A minibinder against 3-deoxy-D-manno-octulosonic acid kinase, one edit at a time

The starting design was a helical minibinder of 75 residues, set against 3-deoxy-D-manno-octulosonic acid kinase from Gammaproteobacteria. Every structure and binding outcome described here was predicted by computation, and none was measured in an experiment.

Target sequence, possibly one domain of the enzyme: MSNFQQLKDQGLIILYDTAQIPQISADWFDLNYWQKQQAVLGGAPGRGTSLFIETPAGEAVWRHYHRGGLVGRCIKDSYVWQGLEKTRAWQEFKLTAKLLAMGLPVPTPLAACVKPKGLVYSADLITLRLPAAQPLMDFLKANDPATLSDLLYQVGKTVQQFHAAGLNHVDLNPRNILVNPATNKVWLIDFDRCQLTRPNATIAASNINRLERAFTKLDANQTRRWLQDFMAGYASSESFRT

Starting binder sequence: SKERLKHAINFLKSFIQALDDGDEVEDVKQMLPVFIKAFMDEEYLEELKKVKNKEELKKLIRKAIKKFEEELEKA

This is the structural model for those sequences.
């Protein structure tokens, strides 16, 4: 089996990594609990907003699932209940853990919870914070050519590794790509609704086209250069599959 | 650079290998525009639209490989 265990506490069903967290409770998903310990390190409150917390397992990112981003939809934090295994939180926790076990650069998933209420549920995910990582978006906005070209090359190389593993990252964009320019390390984050399949060129192209559209929205004049640097890294594997 | 040209050549060769391994023509046709936009003249996109089968697709890919091989010899 794995190091993952489930428990019920105060109406929450919690999935957690026992190797990272020997003991967990519903308190981990209670903002007041962390505030009383002065363990809230940052982040903006709101729908889809991540909070940074200092936990016994280290600095972590706490994310509450919000239904938003669809046209004309202002959805609260409730999702239709279709069983525990179909929940967004269980699926993302398990996918992230699988990607990590494959040696891919992802955050370590620490814990997830769901709170069922009749026909719906709410959910949360806690992952380990990545050391000194910043969104690629910040470096695109700075647009320093000496730094950005090497970063985009490394991003392209990393994204190819995920595609060779069969990941469909349905929301690939500069906010979901974290980088550390001092080490050239790159991570992908936020695997909500993502899937692993057999490597597929159409899926890979779709992910890259979404990234290109995000480049264009940010700066149409730079997009071709950014894509060239990205694709140089992507092609450096000399195969989209391996 | 010479290294990037070598990578591009071998990346294109991997599409030929994928087609030989049984990958769908339409799947490979979806990835080639990404490569073309980054590294090649847009006229190749029009040529790609006319491709209807595996043999025509491999022919276009080999044409692109040859162009990069010529550029590599000049670098």
């Amino acid at each position: 089996m794995s190091n993952f265990q489930q428990l019920k506490d105060q109406g929450l069903i919690i999935l957690y990594d026992t190797a990272q967290i020997p003991q967990i409770s519903a308190d981990w998903f209670d903002l007041n609990y962390w505030q009383k310990q002065q363990a809230v390190l940052g982040g903006a409150p709101g729908r889809g907003t991540s909070l940074f917390i200092e936990t016994p397992a280290g600095e972590a990112v706490w994310r509450h699932y919000h239904r938003g981003g669809l046209v004309g939809r202002c959805i609260k934090d409730s999702y239709v209940w279709q069983g525990l295994e179909k929940t967004r939180a269980w699926q993302e926790f398990k996918l992230t853990a699988k990607l990590l076990a494959m040696g891919l650069p992802v955050p370590t998933p620490l814990a997830a919870c769901v709170k069922p209420k009749g026909l719906v549920y709410s959910a949360d995910l806690i992952t380990l914070r990545l050391p000194a990582a910043q969104p690629l978006m910040d470096f695109l906005k700075a647009n320093d050519p000496a730094t950005l070209s090497d970063l985009l090359y490394q991003v392209g190389k990393t994204v190819q590794q995920f595609h060779a593993a069969g990941l469909n990252h349905v929301d690939l964009n500069p906010r979901n790509i974290l980088v550390n320019p001092a080490t050239n390390k790159v991570w992908l984050i936020d695997f909500d609704r993502c899937q692993l399949t057999r490597p597929n060129a159409t899926i890979a192209a779709s992910n890259i086209n979404r990234l290109e559209r995000a480049f264009t929205k940010l700066d149409a004049n730079q997009t071709r250069r950014w894509l060239q640097d990205f694709m140089a890294g992507y092609a450096s594997s000399e195969s989209f599959r391996t | 650079s010479k290294e990037r040209l070598k990578h591009a050549i071998n990346f294109l060769k991997s599409f030929i290998q994928a087609l030989d391994d049984g990958d769908e023509v339409e799947d490979v046709k979806q990835m080639l525009p990404v490569f073309i936009k980054a590294f090649m003249d847009e006229e190749y996109l029009e040529e790609l639209k006319k491709v209807k089968n595996k043999e025509e697709l491999k022919k276009l890919i080999r044409k692109a490989i040859k162009k990069f091989e010529e550029e590599l010899e000049k670098a």

The binder's first two helices lay against the target's C-terminal helices and tail. From the first, the binder's Arg4, His7, Asn10, Phe11, Ser14 and Phe15 followed a strip of target surface running from Tyr153 and Asp229 to Phe240. The second helix stretched from the target's Asn200 and Thr202, past Ile208 and Met231, to Glu212 and Arg224. In the loop between them, the binder's Asp23 paired with the target's Arg241.

The first step was N10K, and this variant was predicted to bind the target less well than the starting design. The binder's Asn10, in the first helix, had rested against the target's Glu238 and hydrogen-bonded to it. Lysine stayed against that glutamate and formed a salt bridge instead. Opposite charges look attractive, but a flexible lysine pays to be desolvated and held still, which may have made this a poor trade.

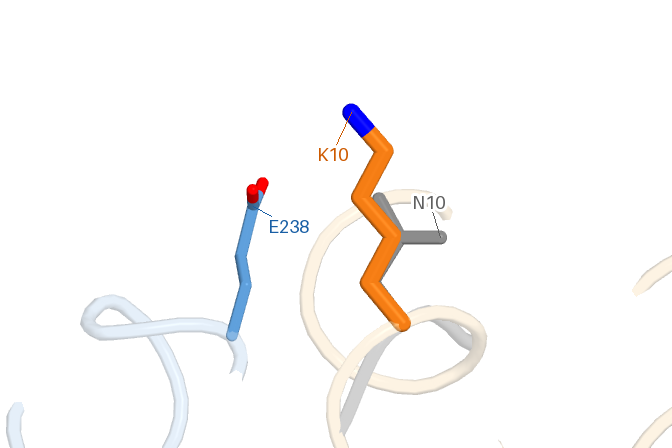
N10K beside the target's Glu238, with the old side chain in gray, the new one in orange and the target in blue. In every panel, a dashed line is a polar contact in that particular model; only those that persist from model to model count as bonds in the text.

V28S, in the binder's second helix, strongly disfavored predicted binding. Val28 had only grazed the target's Ala201, yet with serine the model could no longer place the binder reliably. So faint a contact does not explain the result; perhaps the nonpolar valine helped hold the binder's own helices together.

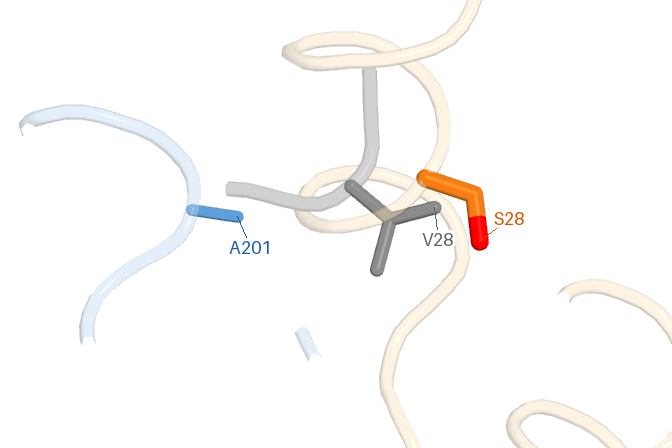
V28S and the target's Ala201.

For K37H, the computed outcome was a large loss. Lys37, late in the binder's second helix, had made a salt bridge with the target's Glu212 and a backbone hydrogen bond with Arg224. The variant had no dependable binding mode. Histidine is shorter and mostly uncharged at neutral pH, so it probably could not serve the glutamate as a long, positive side chain does.

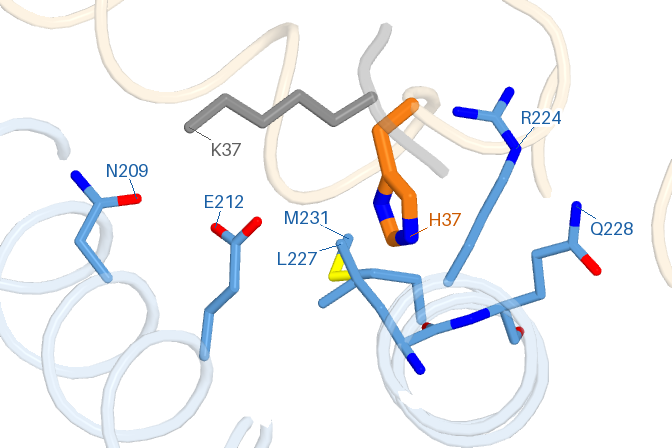
K37H, laid onto the earlier design's pose, with target residues including Asn209, Glu212 and Arg224.

D27H made the binder far inferior to the best design so far in predicted binding. Asp27, early in the binder's second helix, had hydrogen-bonded to the target's Asn200 and Thr202, and with histidine the placement became uncertain. A compact carboxylate is a good hydrogen-bond acceptor, and the ring presumably could not reproduce its geometry.

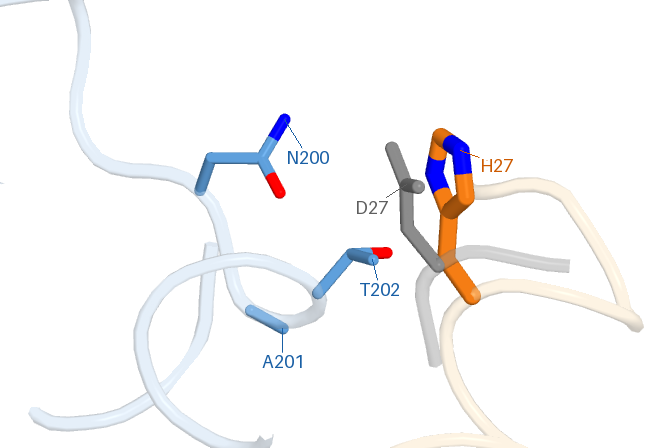
D27H with the target's Asn200, Ala201 and Thr202.

With R4Y, the modelled association deteriorated sharply. Near the start of the first helix, the binder's Arg4 had lain against the target's Tyr153 and Ala232 while forming a salt bridge with Asp229. The tyrosine variant did not settle convincingly on the target. Tyrosine offers surface for packing but no positive charge, suggesting that this site needs both.

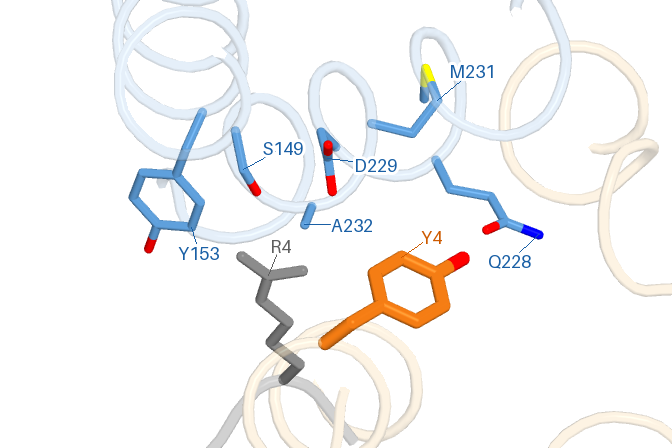
R4Y among target residues including Tyr153, Asp229 and Ala232.

The A38E variant was predicted to bind much more weakly. Ala38, at the end of the binder's second helix, had nestled against the target's Leu227 and Met231, with a backbone hydrogen bond to Gln228. Glutamate left no trustworthy complex, probably because it brought bulk and charge into a close, nonpolar contact.

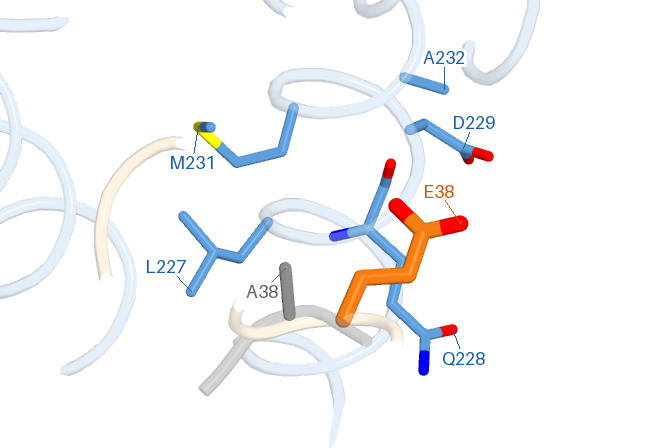
A38E, laid onto the earlier design's pose, with target residues including Leu227, Gln228 and Met231.

D23A, in the binder's connecting loop, weighed heavily against predicted binding. Asp23 had formed a salt bridge with the target's Arg241, which alanine cannot do, and the binder's position became doubtful. That ion pair may help secure the target's tail, although the aspartate could also have shaped the binder's loop.

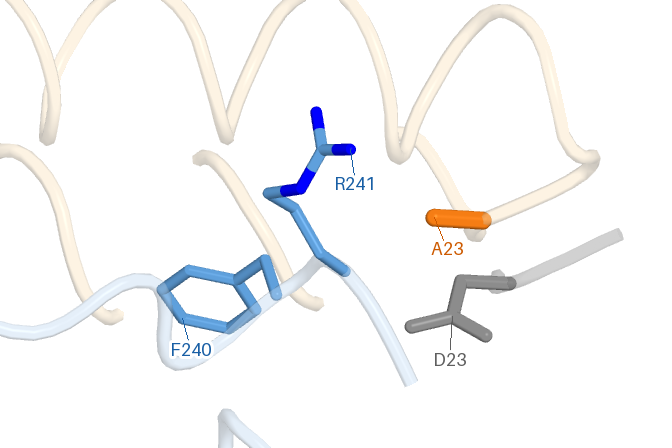
D23A with the target's Phe240 and Arg241.

The prediction for F15S was a large loss. The binder's Phe15, in the first helix, had leaned on the target's Phe240, and the serine variant could not be positioned with confidence. A small polar group replaced a nonpolar ring, likely weakening the packing against the target or within the binder.

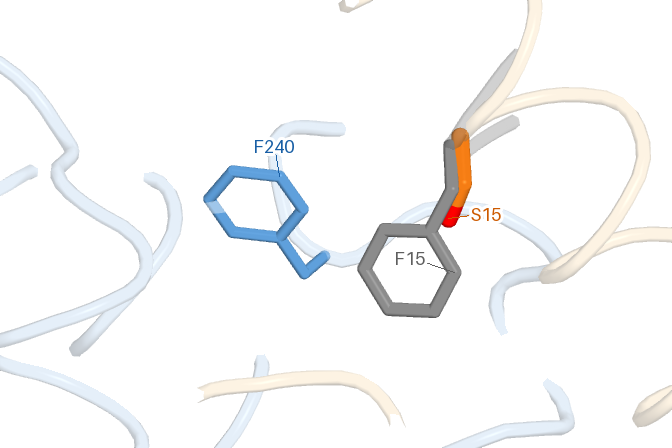
F15S, laid onto the earlier design's pose, beside the target's Phe240.

In predicted binding, A18F put the binder ahead of the best design so far. Ala18, toward the end of the binder's first helix, had only brushed the target's Arg241. Phenylalanine reached far enough to lie against both Phe240 and Arg241. An aromatic ring suits both another ring and the flat face of an arginine, so it plausibly filled space that alanine had left unused. A18F was carried forward.

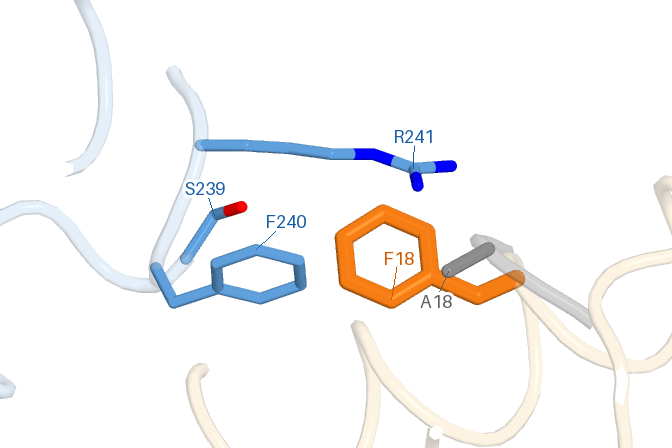
A18F with the target's Ser239, Phe240 and Arg241.

With Q30A added, the modelled association held about steady. The binder's Gln30, in the second helix, had touched the target's Thr202, and alanine did the same. Elsewhere, the binder's Phe39 lost contact with the target's Gln228. The glutamine's amide apparently contributed little, but removing it brought no advantage, and the edit was not kept.

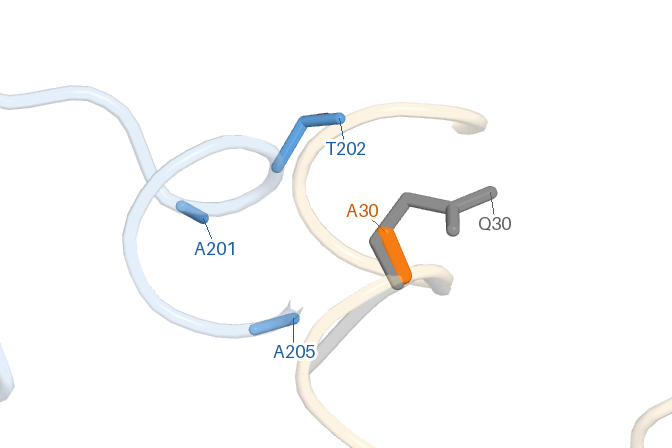
Q30A with the target's Ala201, Thr202 and Ala205.

The F15Y variant was expected to bind far worse than the best design so far. In the A18F background, the binder's Phe15 only skimmed the target's Phe240, yet adding a hydroxyl left the complex uncertain. That light contact hardly explains the loss. Taken with F15S, it suggests a position that tolerates polar groups poorly, perhaps because of the binder's own packing.

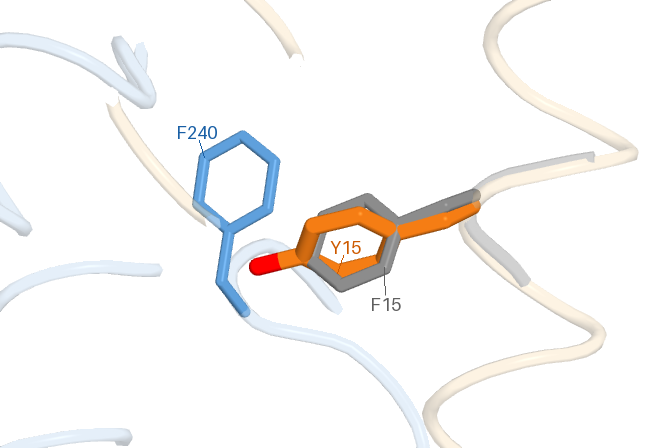
F15Y, laid onto the earlier design's pose, beside the target's Phe240.

N10D in the first helix strongly disfavored computed binding. The binder's Asn10 had still been hydrogen-bonded to the target's Glu238, and with aspartate no reliable arrangement emerged. Aspartate keeps the shape but replaces a hydrogen-bond donor with a negative charge that would likely repel the glutamate. Since lysine had also fallen short, the neutral amide seemed the best fit of those tried.

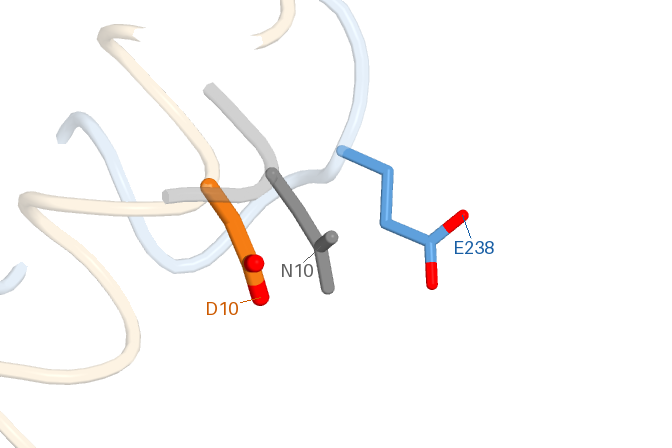
N10D and the target's Glu238.

F11Y came out as a large predicted loss. The binder's Phe11, midway along the first helix, had been surrounded by the target's Tyr234, Ala235, Glu238, Ser239 and Phe240. With tyrosine the model lost confidence in the fit. In such an enclosed site, the hydroxyl may have lacked room or a hydrogen-bond partner.

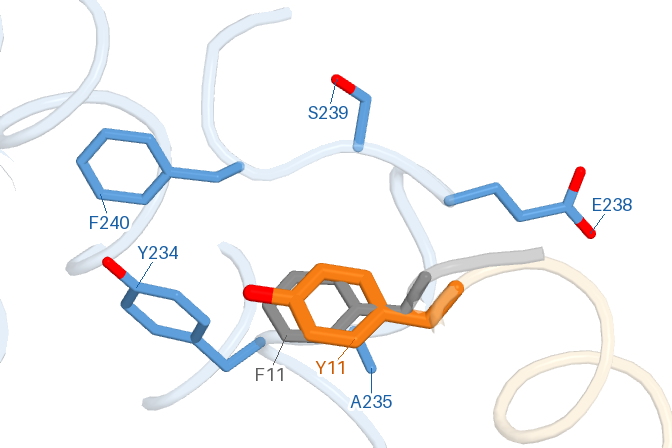
F11Y among the target's Tyr234, Ala235, Glu238, Ser239 and Phe240.

D27A left the binder behind the best design so far in predicted binding. The binder's Asp27 had been hydrogen-bonded to the target's Thr202. Alanine gave that up and touched the target's Phe240, as the binder's Met31 now did too, while the salt bridge from the binder's Asp23 to the target's Arg241 disappeared. The new packing apparently did not repay the lost polar contacts. The drop was milder than with histidine, perhaps because alanine is easier to accommodate.

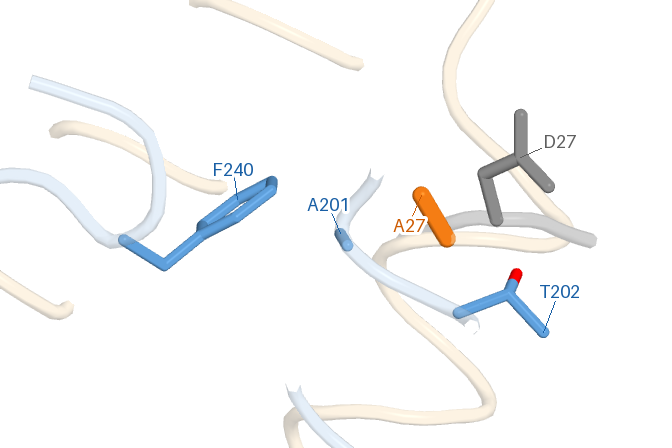
D27A with the target's Ala201, Thr202 and Phe240.

With K37R, the modelled association improved. In the best design so far, the binder's Lys37 had held only its salt bridge with the target's Glu212. Arginine kept that bridge, packed against the glutamate, hydrogen-bonded to the target's Asn209 and restored the backbone hydrogen bond with Arg224. The binder's Met31 also gained contact with the target's Ile208. Arginine preserves the reach and charge that histidine lacked, and its broad guanidinium group probably helped by engaging neighboring partners together. The best design so far became A18F+K37R.

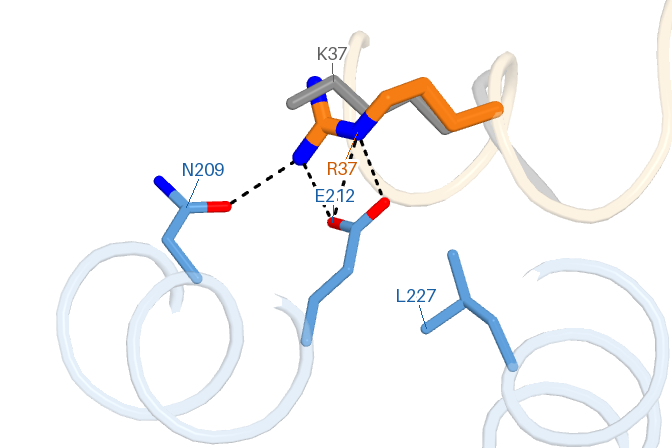
K37R with the target's Asn209, Glu212 and Leu227.

The next step applied F11Y to this new background, and the variant was predicted to bind far more poorly. The binder's Phe11 had occupied the same pocket, from the target's Tyr234 to Phe240, and tyrosine again left the placement unresolved. The repeat strengthened the inference that this pocket prefers a ring without a hydroxyl.

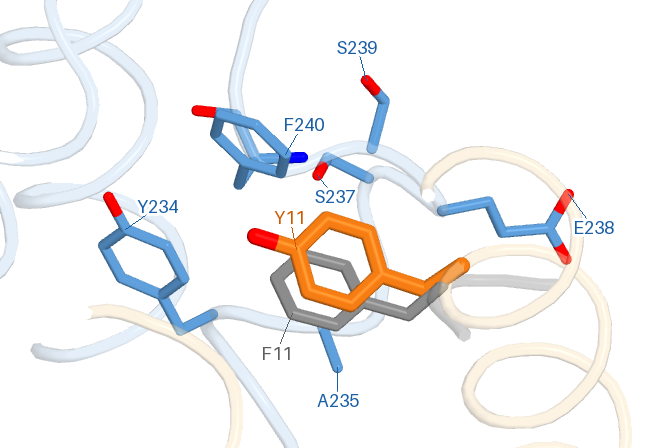
F11Y, laid onto the earlier design's pose, with target residues including Tyr234, Ala235 and Phe240.

S14R, in the binder's first helix, greatly disfavored predicted binding. Ser14 had sat against the target's Ser239, and the arginine variant had no convincing position on the target. The long side chain may have crowded the target's tail, or brought its charge too near the target's Arg241.

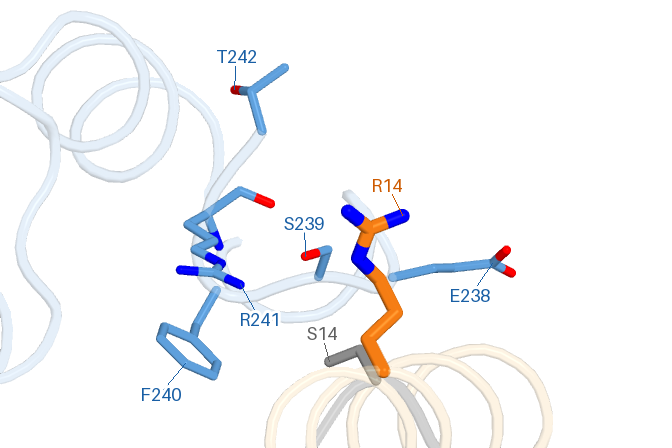
S14R, laid onto the earlier design's pose, beside the target's Glu238 through Thr242.

The computed outcome for E42Q was a gain. Glu42, in the binder's third helix, had made no lasting contact with the target, and glutamine only just reached the target's Arg224. The binder's Met31 meanwhile picked up the target's Ala201 and lost Ile208. These contacts do not explain the gain, particularly as removing a negative charge near an arginine is not an obvious benefit. E42Q was kept.

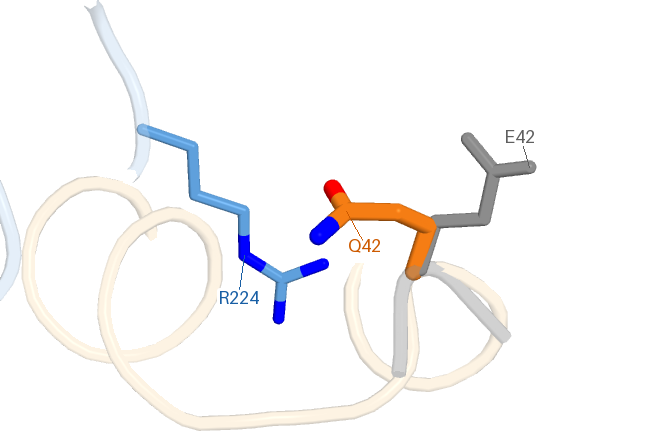
E42Q and the target's Arg224.

The best design overall was A18F+K37R+E42Q. It was predicted to bind far better than the starting design, with a confidently modelled interface.

Final binder sequence: SKERLKHAINFLKSFIQFLDDGDEVEDVKQMLPVFIRAFMDQEYLEELKKVKNKEELKKLIRKAIKKFEEELEKA

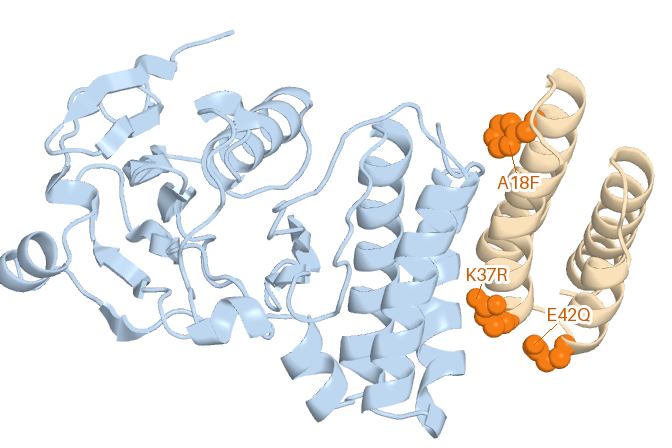
The whole final complex, with the target in pale blue, the binder in pale orange and the side chains that differ from the start as orange spheres.

The predictions favor a binder that meets this target's tail with phenylalanines at binder positions 11, 15 and 18, all reaching the target's Phe240, and a small Ala38 against the target's Leu227 and Met231. The binder's Met31, Val34 and Phe39 complete the nonpolar surface, though they were never varied. Around it, the predictions favor matched polar partners: the binder's Arg4 for the target's Asp229, Asn10 for Glu238, Asp23 for Arg241, Asp27 for Thr202, and Arg37 for Glu212 and Asn209. Binder position 30 accepted alanine, and position 42 did better with glutamine for unclear reasons.

The predictions argue against hydroxyls at binder positions 11, 15 and 28, large charged side chains at 14 and 38, either charge at 10, and removing the charges at 4, 23, 27 and 37. Added bulk was favored where it appeared to fill open space or extend an existing polar contact, as at 18 and 37.